# Fitting a helical minibinder to the sheet face of an AsnC/Lrp domain

An exposed β-sheet poses an awkward chemical problem. A binder has to cover a spread of nonpolar side chains while also accommodating the charges and loop backbone around them, which give up water only at a cost. Here the sheet belonged to an archaeal transcription regulator AsnC/Lrp ligand binding domain-containing protein.

The target sequence, possibly one domain of that protein: MVIGITMVKVVHGQERSVYCSIKGKDGILDVYHIFGEYDFFVVLQAEGLVKLSELMENIQETHNVVLARTILVGWDSGLQEHPAAKAQV

The starting 90-residue minibinder: SKLKLLRFYRRMGTILVNMSMALIAAGDPAKAAETRQYVSDVISFLRTSIATAEQLQIEIEEEGGDKFLMREAKELKKLTEKMLAKLEAQ

This is the structural model for those sequences.
Amino acid sequence: MVIGITMVKVVHGQERSVYCSIKGKDGILDVYHIFGEYDFFVVLQAEGLVKLSELMENIQETHNVVLARTILVGWDSGLQEHPAAKAQV
Amino acid sequence: SKLKLLRFYRRMGTILVNMSMALIAAGDPAKAAETRQYVSDVISFLRTSIATAEQLQIEIEEEGGDKFLMREAKELKKLTEKMLAKLEAQ
């Protein structure tokens, strides 16, 4: 399993609607409502990088999402190696 | 809850900064652009953490000024500003 944080900007005034669209989806562990440049941080968990990318794209394509960027956090036990795994050494 | 959010930012900020510093220290020329992008995204996360800590202080004061939560929010801001300065100096 890989863990990522997706920083999400939404259309102003649509925060609750986007939250409801995202909350509870498979692979979404937590959604934090935040202040500043972004509106949400979404904690993602997926079986691999391909699945993580698909999940990030799904969030980006959600109605009223303006921008989404994902930061790779790391691996859960039993996960595949990632190109950034080199940084763990 | 506000405490959960403050602890989330503190934990994730520390992990992301440590990863950023490790990537910078590795100095792999073949991955230099990827490293710069990763660090740029972490900087955005830290700036958001600071802005959220500032907003939480306002909300905590409006809700009766819980001294423990106020201390946690102020400490997060201070820590995060140090981490941000460290990365921006790279």
């Amino acid at each position: 399993m890989v863990i990522g944080i997706t920083m999400v900007k939404v259309v102003h005034g649509q925060e609750r609607s986007v939250y409801c669209s995202i909350k509870g989806k498979d692979g979404i562990l937590d959604v934090y409502h935040i202040f500043g440049e972004y509106d949400f941080f979404v904690v993602l968990q997926a079986e691999g990088l391909v699945k993580l990318s698909e999940l990030m794209e799904n969030i980006q394509e959600t109605h009223n999402v303006v921008l989404a960027r994902t930061i790779l956090v790391g691996w859960d036990s039993g996960l595949q190696e990632h190109p950034a795994a080199k940084a763990q050494v | 809850s506000k405490l959960k959010l403050l602890r989330f930012y503190r934990r994730m900020g520390t992990i992301l900064v440590n990863m950023s510093m490790a990537l910078i220290a590795a100095g792999d020329p073949a991955k230099a652009a990827e490293t710069r992008q990763y660090v740029s995204d972490v900087i955005s996360f830290l700036r958001t953490s600071i802005a959220t800590a500032e907003q939480l202080q306002i909300e905590i004061e409006e809700e009766g000024g819980d001294k423990f939560l106020m201390r946690e929010a102020k400490e997060l801001k201070k820590l995060t500003e140090k981490m941000l300065a460290k990365l921006e100096a790279q």

Nothing was measured: the structures were computed, and each effect on binding was judged from a prediction model's assessment of the interface.

Two binder helices formed the starting interface. From helix 1, F8, Y9, M12 and L16 covered nonpolar target residues, while K4 and L5 met target D30 and Y32. Helix 2 ran from binder Y38 and D41, beside the target strand carrying R69 and I71, to binder T52 and Q55, against F35 in a target loop. Each design added one mutation to the running best.

## Design 1: T52I

T52I was predicted to be harmful. In helix 2, threonine had hydrogen-bonded to the backbone of target F35, whereas isoleucine rested against target I34 and F35. The binder also shifted, and its S44 picked up a hydrogen bond to target E37. These gains apparently did not repay the lost backbone bond, and T52 stayed.

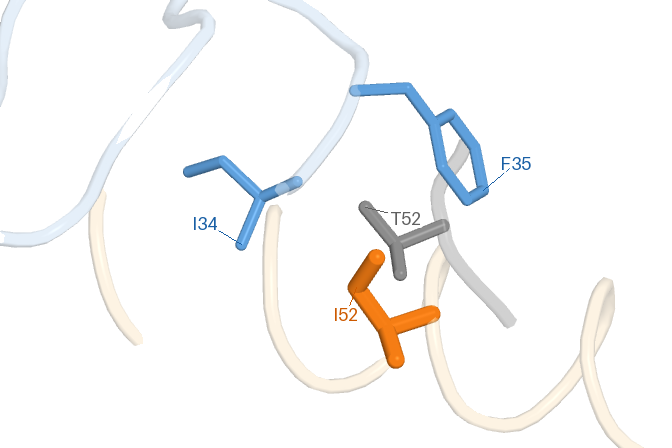
T52I beside target I34 and F35, with the old side chain in gray, the new one in orange and target residues in blue. Throughout, dashed lines are the polar contacts of just the one model drawn; a bond that most other predictions lack is treated as absent in the text.

## Design 2: S44I

S44I, also in helix 2, was predicted to be very helpful. Serine had touched target M7, and isoleucine reached both M7 and target Y38. A larger nonpolar side chain probably filled the space between the strand methionine and the loop aromatic. This design became the running best.

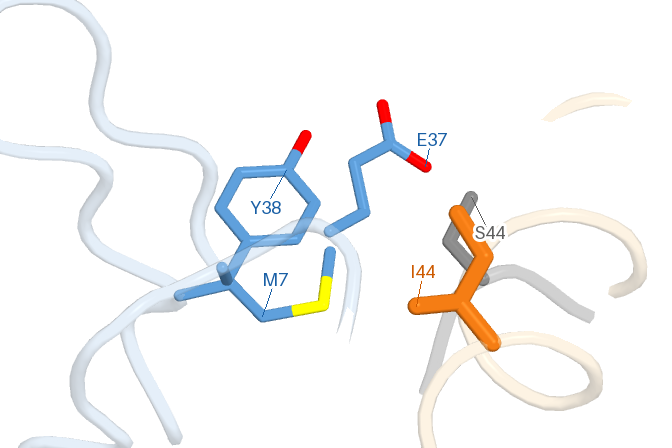
S44I with target M7, E37 and Y38.

## Design 3: I44E

At the same position, I44E was predicted to be very harmful. Glutamate kept the contact with target Y38 but lost M7. Elsewhere, binder D41 left M7 and binder Q37 left target R69, although binder K4, Y9 and T52 gained contacts. A carboxylate was probably a poor match for a nonpolar spot near acidic target E37. I44 was retained.

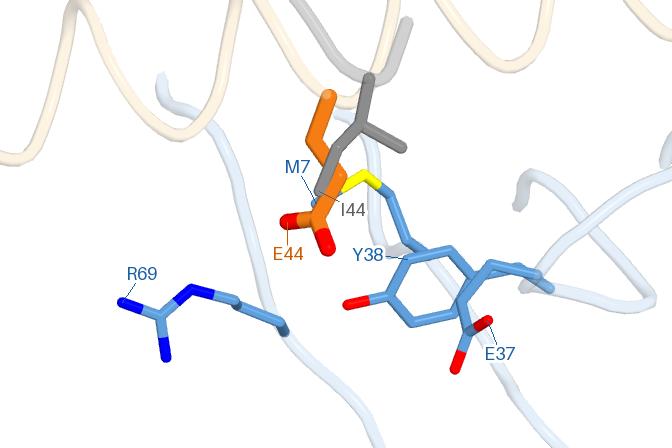
I44E among target M7, E37, Y38 and R69.

## Design 4: D41E

The prediction for D41E was strongly harmful. From helix 2, aspartate had formed a salt bridge with target R69 and lain against target M7 and I71. With glutamate, the binder could not be placed reliably, so there were no trustworthy new contacts to explain the result. Keeping the charge was not enough, and D41 remained.

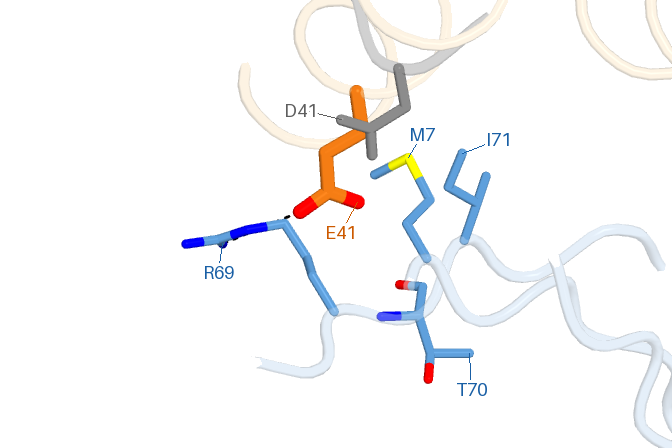
D41E with target M7, R69, T70 and I71.

## Design 5: L5F

In helix 1, L5F was predicted to be harmful and was dropped. Leucine and phenylalanine both leaned on target Y32, so the contacts did not explain the difference. The larger, stiffer ring found no additional partner.

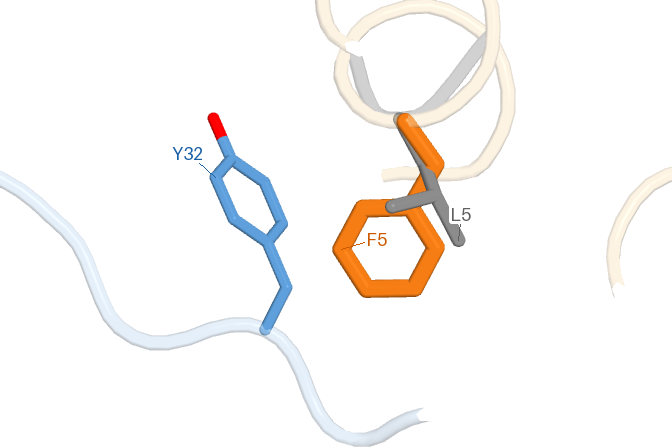
L5F next to target Y32.

## Design 6: I44M

I44M came out as very harmful in the prediction. Methionine touched target M7 and Y38, just as isoleucine had, leaving no lost partner to blame. One possibility was that compact, branched isoleucine fitted the space better than a long, flexible chain. The running best kept I44.

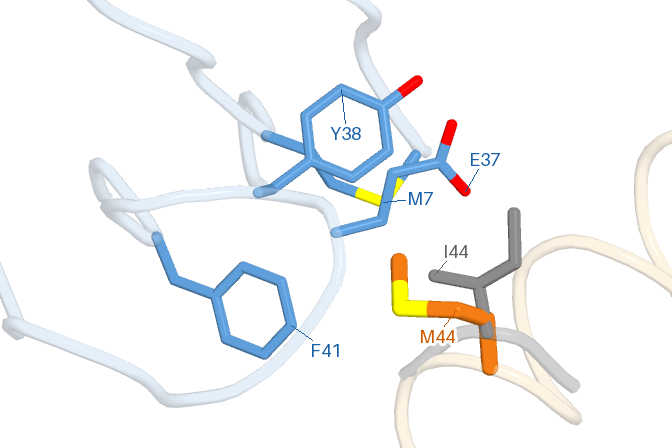
I44M with target M7, E37, Y38 and F41.

## Design 7: I15F

I15F was predicted to be very harmful. This helix 1 isoleucine had only grazed target V73, while phenylalanine reached target Q80, outside the main site. Laying a large ring against a polar residue may have offered little, but that alone did not account for so large a penalty. The mutation was discarded.

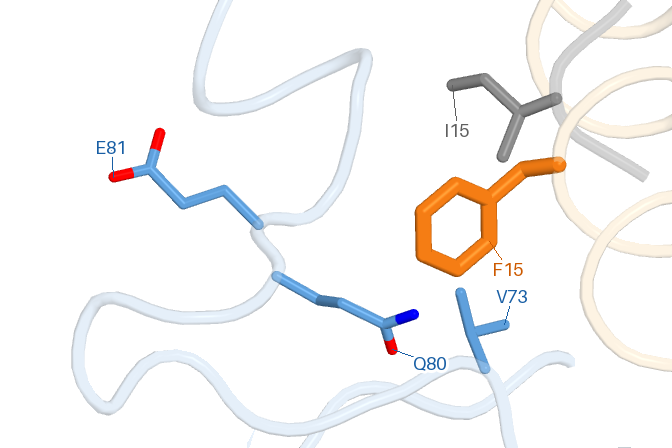
I15F near target V73, Q80 and E81.

## Design 8: Y9L

Y9L, in helix 1, was predicted to be very helpful. Tyrosine in the running best contacted target F41, and so did leucine. The differences lay elsewhere: binder K4 gained target Y32, binder F45 gained target I71 and binder T52 gained target I34, while binder Q37 lost its packing against target R69. The smaller side chain may have let both helices settle more closely onto the target. Y9L/S44I became the running best.

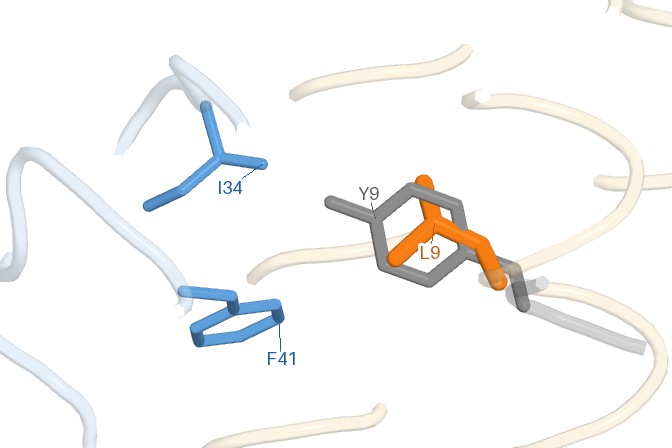
Y9L with target I34 and F41.

## Design 9: T48N

The prediction for T48N was helpful. Threonine in helix 2 had sat against target I34 and F41. Asparagine kept both, added target G36 and Y38, and hydrogen-bonded to the backbone of target E37 and Y38. An amide can both donate and accept hydrogen bonds, which probably suited the exposed peptide groups of this loop. The running best was now Y9L/S44I/T48N.

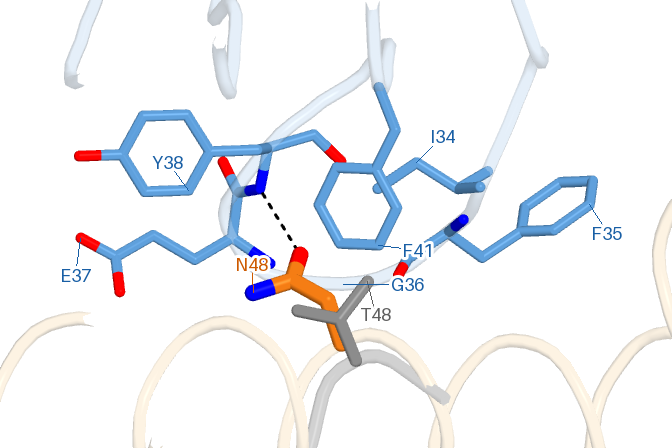
T48N with target I34, F35, G36, E37, Y38 and F41.

## Design 10: Q37E

Q37E was predicted to be harmless, with no real gain. Glutamine and glutamate at this helix 2 position each only brushed target R69. An opposite charge near the arginine produced no salt bridge, and binder Q37 was kept.

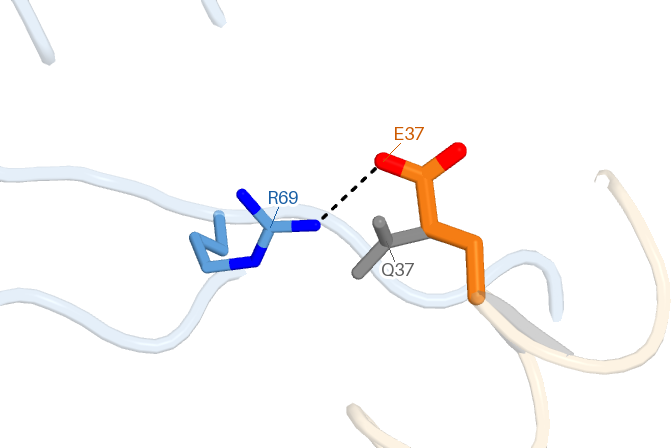
Q37E near target R69, with the old binder laid onto the new pose.

## Design 11: Q37W

With Q37W, predicted binding was essentially unchanged. Glutamine's glancing contact with target R69 gave way to a tryptophan with no consistent partner on the target. The ring presumably had nothing to bury itself against, and it was not carried forward.

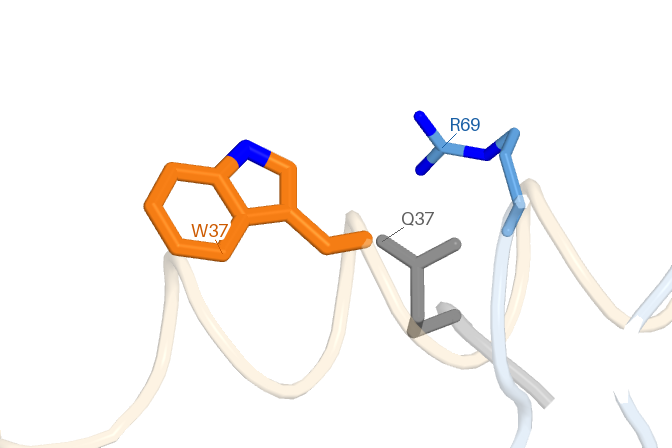
Q37W and target R69.

## Design 12: N48F

N48F was predicted to be very harmful. Phenylalanine lay along target I34, G36, E37 and Y38, but the backbone hydrogen bonds and the contact with target F41 disappeared. Binder F45 also lost target I71. The ring probably covered polar backbone groups without satisfying them, so N48 stayed.

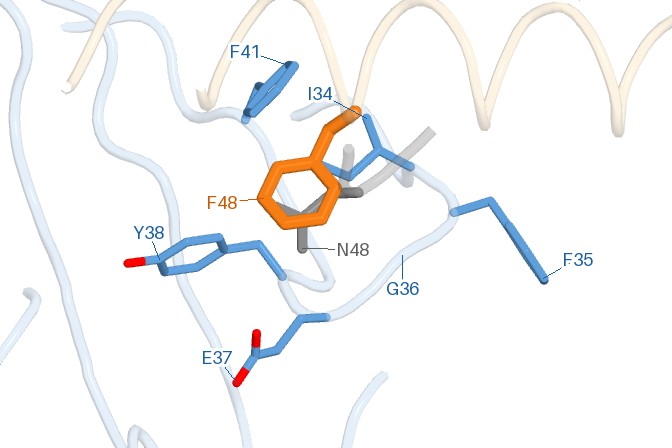
N48F beside target residues I34 through Y38, and F41.

## Design 13: T52P

T52P was predicted to be severely harmful and was rejected. Threonine had both touched target F35 and bonded to its backbone, whereas proline contacted only target I34. Binder N48 lost I34, and binder F45 lost target I71. Proline lacks both a hydroxyl and a backbone NH, so it may have distorted helix 2 as well as removing the bond to the loop.

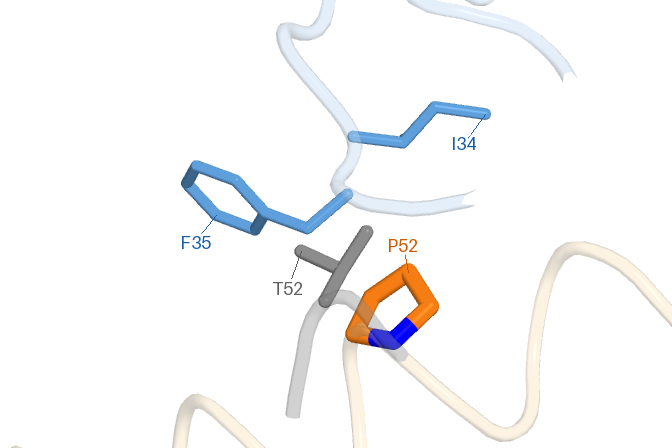
T52P with target I34 and F35.

## Design 14: Q37D

The predicted effect of Q37D was neutral. Where glutamine had skimmed target R69, the shorter aspartate made no lasting target contact. Together with glutamate and tryptophan, it suggested that binder position 37 contributed little. The running best did not change.

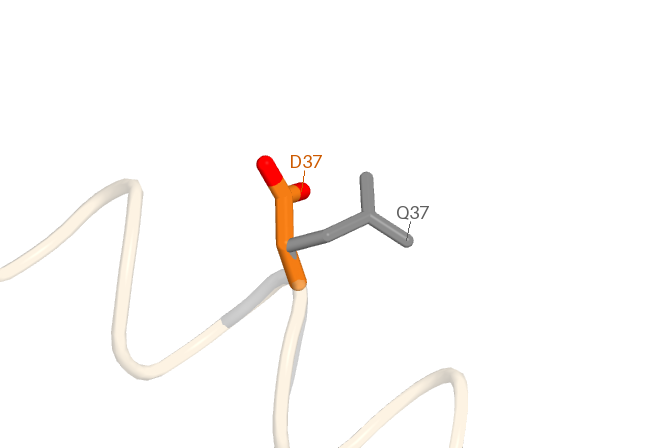
Q37D with the old binder laid onto the new pose and no target residue close enough to draw.

## Design 15: L5Q

L5Q was predicted to be harmless but no improvement. Glutamine preserved leucine's contact with target Y32 and added a hydrogen bond to the backbone of target H33. The new bond may only have offset the cost of taking an amide out of water. L5 was retained.

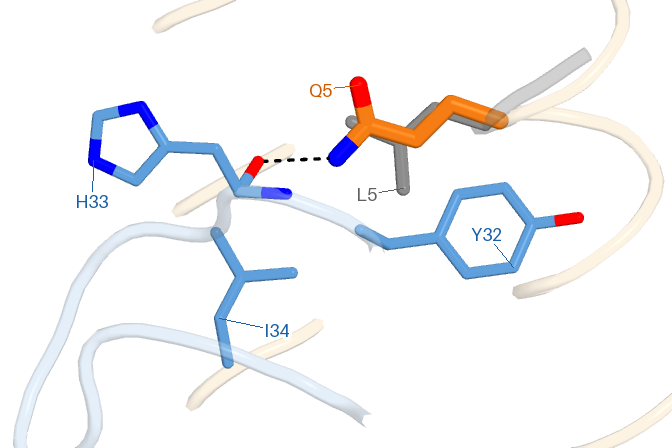
L5Q with target Y32, H33 and I34.

## Design 16: K4I

K4I left predicted binding about the same and was not adopted. Lysine in helix 1 had formed a salt bridge with target D30 and rested on target Y32, while isoleucine scarcely reached Y32. Salt bridges at the edge of an interface often add little because water competes for both charges, which may have applied here.

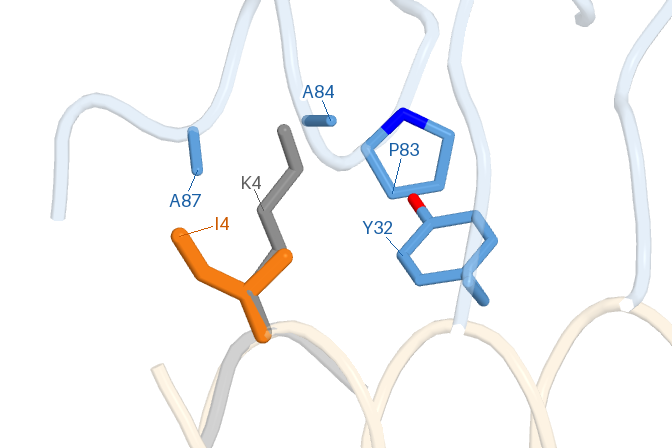
K4I with target Y32, P83, A84 and A87, the old binder laid onto the new pose.

## Design 17: F8L

F8L was predicted to be harmless, without any benefit. From helix 1, phenylalanine had spanned target I5, Y32, F41 and V43, and leucine kept only Y32. Binder M12 also lost target I5, and binder F45 lost target I71. The contacts did not explain why so much packing could be spared. F8 remained.

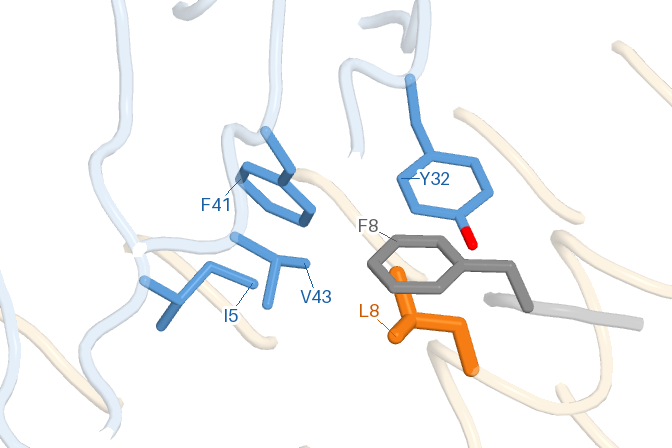
F8L among target I5, Y32, F41 and V43.

## Design 18: D41M

For D41M, the prediction was neutral. Aspartate's salt bridge with target R69 vanished, but methionine kept the contact with target I71 and also lay along R69 and T70. Packing may have substituted for the charge pair. Since glutamate had fared so badly, albeit in an earlier running best, charge alone did not explain this position. D41 was kept.

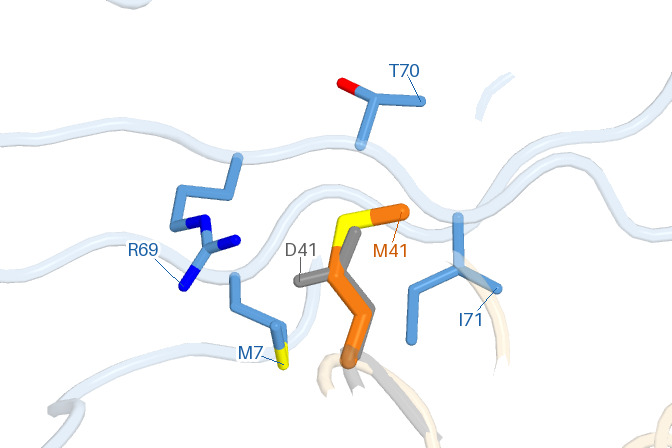
D41M with target M7, R69, T70 and I71.

## The final design and what the target wanted

The best design overall was Y9L/S44I/T48N. It was predicted to bind far better than the start, and its interface was modelled with confidence.

Its sequence: SKLKLLRFLRRMGTILVNMSMALIAAGDPAKAAETRQYVSDVIIFLRNSIATAEQLQIEIEEEGGDKFLMREAKELKKLTEKMLAKLEAQ

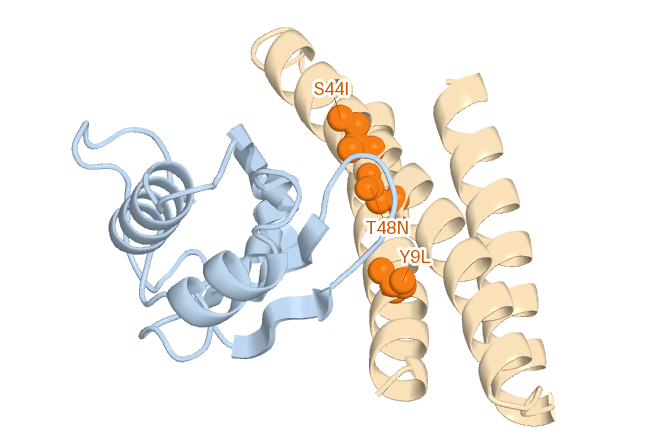
The whole final complex, with the target in pale blue, the binder in pale orange and the Y9L/S44I/T48N side chains as orange spheres.

Over the sheet, the predictions favored medium-sized, branched nonpolar side chains: leucine at binder position 9 against target F41, and isoleucine at 44 between target M7 and Y38. Binder F8, M12, L16 and F45 completed that cover, although leucine also served at 8. Binder Y38 bonded to the backbone of target L72, and binder Q55 rested on target F35. Like M12, L16 and F45, these two were never varied, so their importance was untested.

Along the target loop from I34 to Y38, the predictions favored small polar side chains able to bond to backbone, namely asparagine at binder position 48 and threonine at 52. Other binder positions were more forgiving: 41 accepted aspartate or methionine, 5 took leucine or glutamine, 4 did without its salt bridge, and 37 tolerated every replacement tried.

The binder residues to avoid, according to the predictions, were phenylalanine at 5, 15 or 48, glutamate at 41 or 44, methionine at 44, and isoleucine or proline at 52. Overall, they favored a close nonpolar fit on the sheet and hydrogen bonds to the loop backbone over simply adding bulk.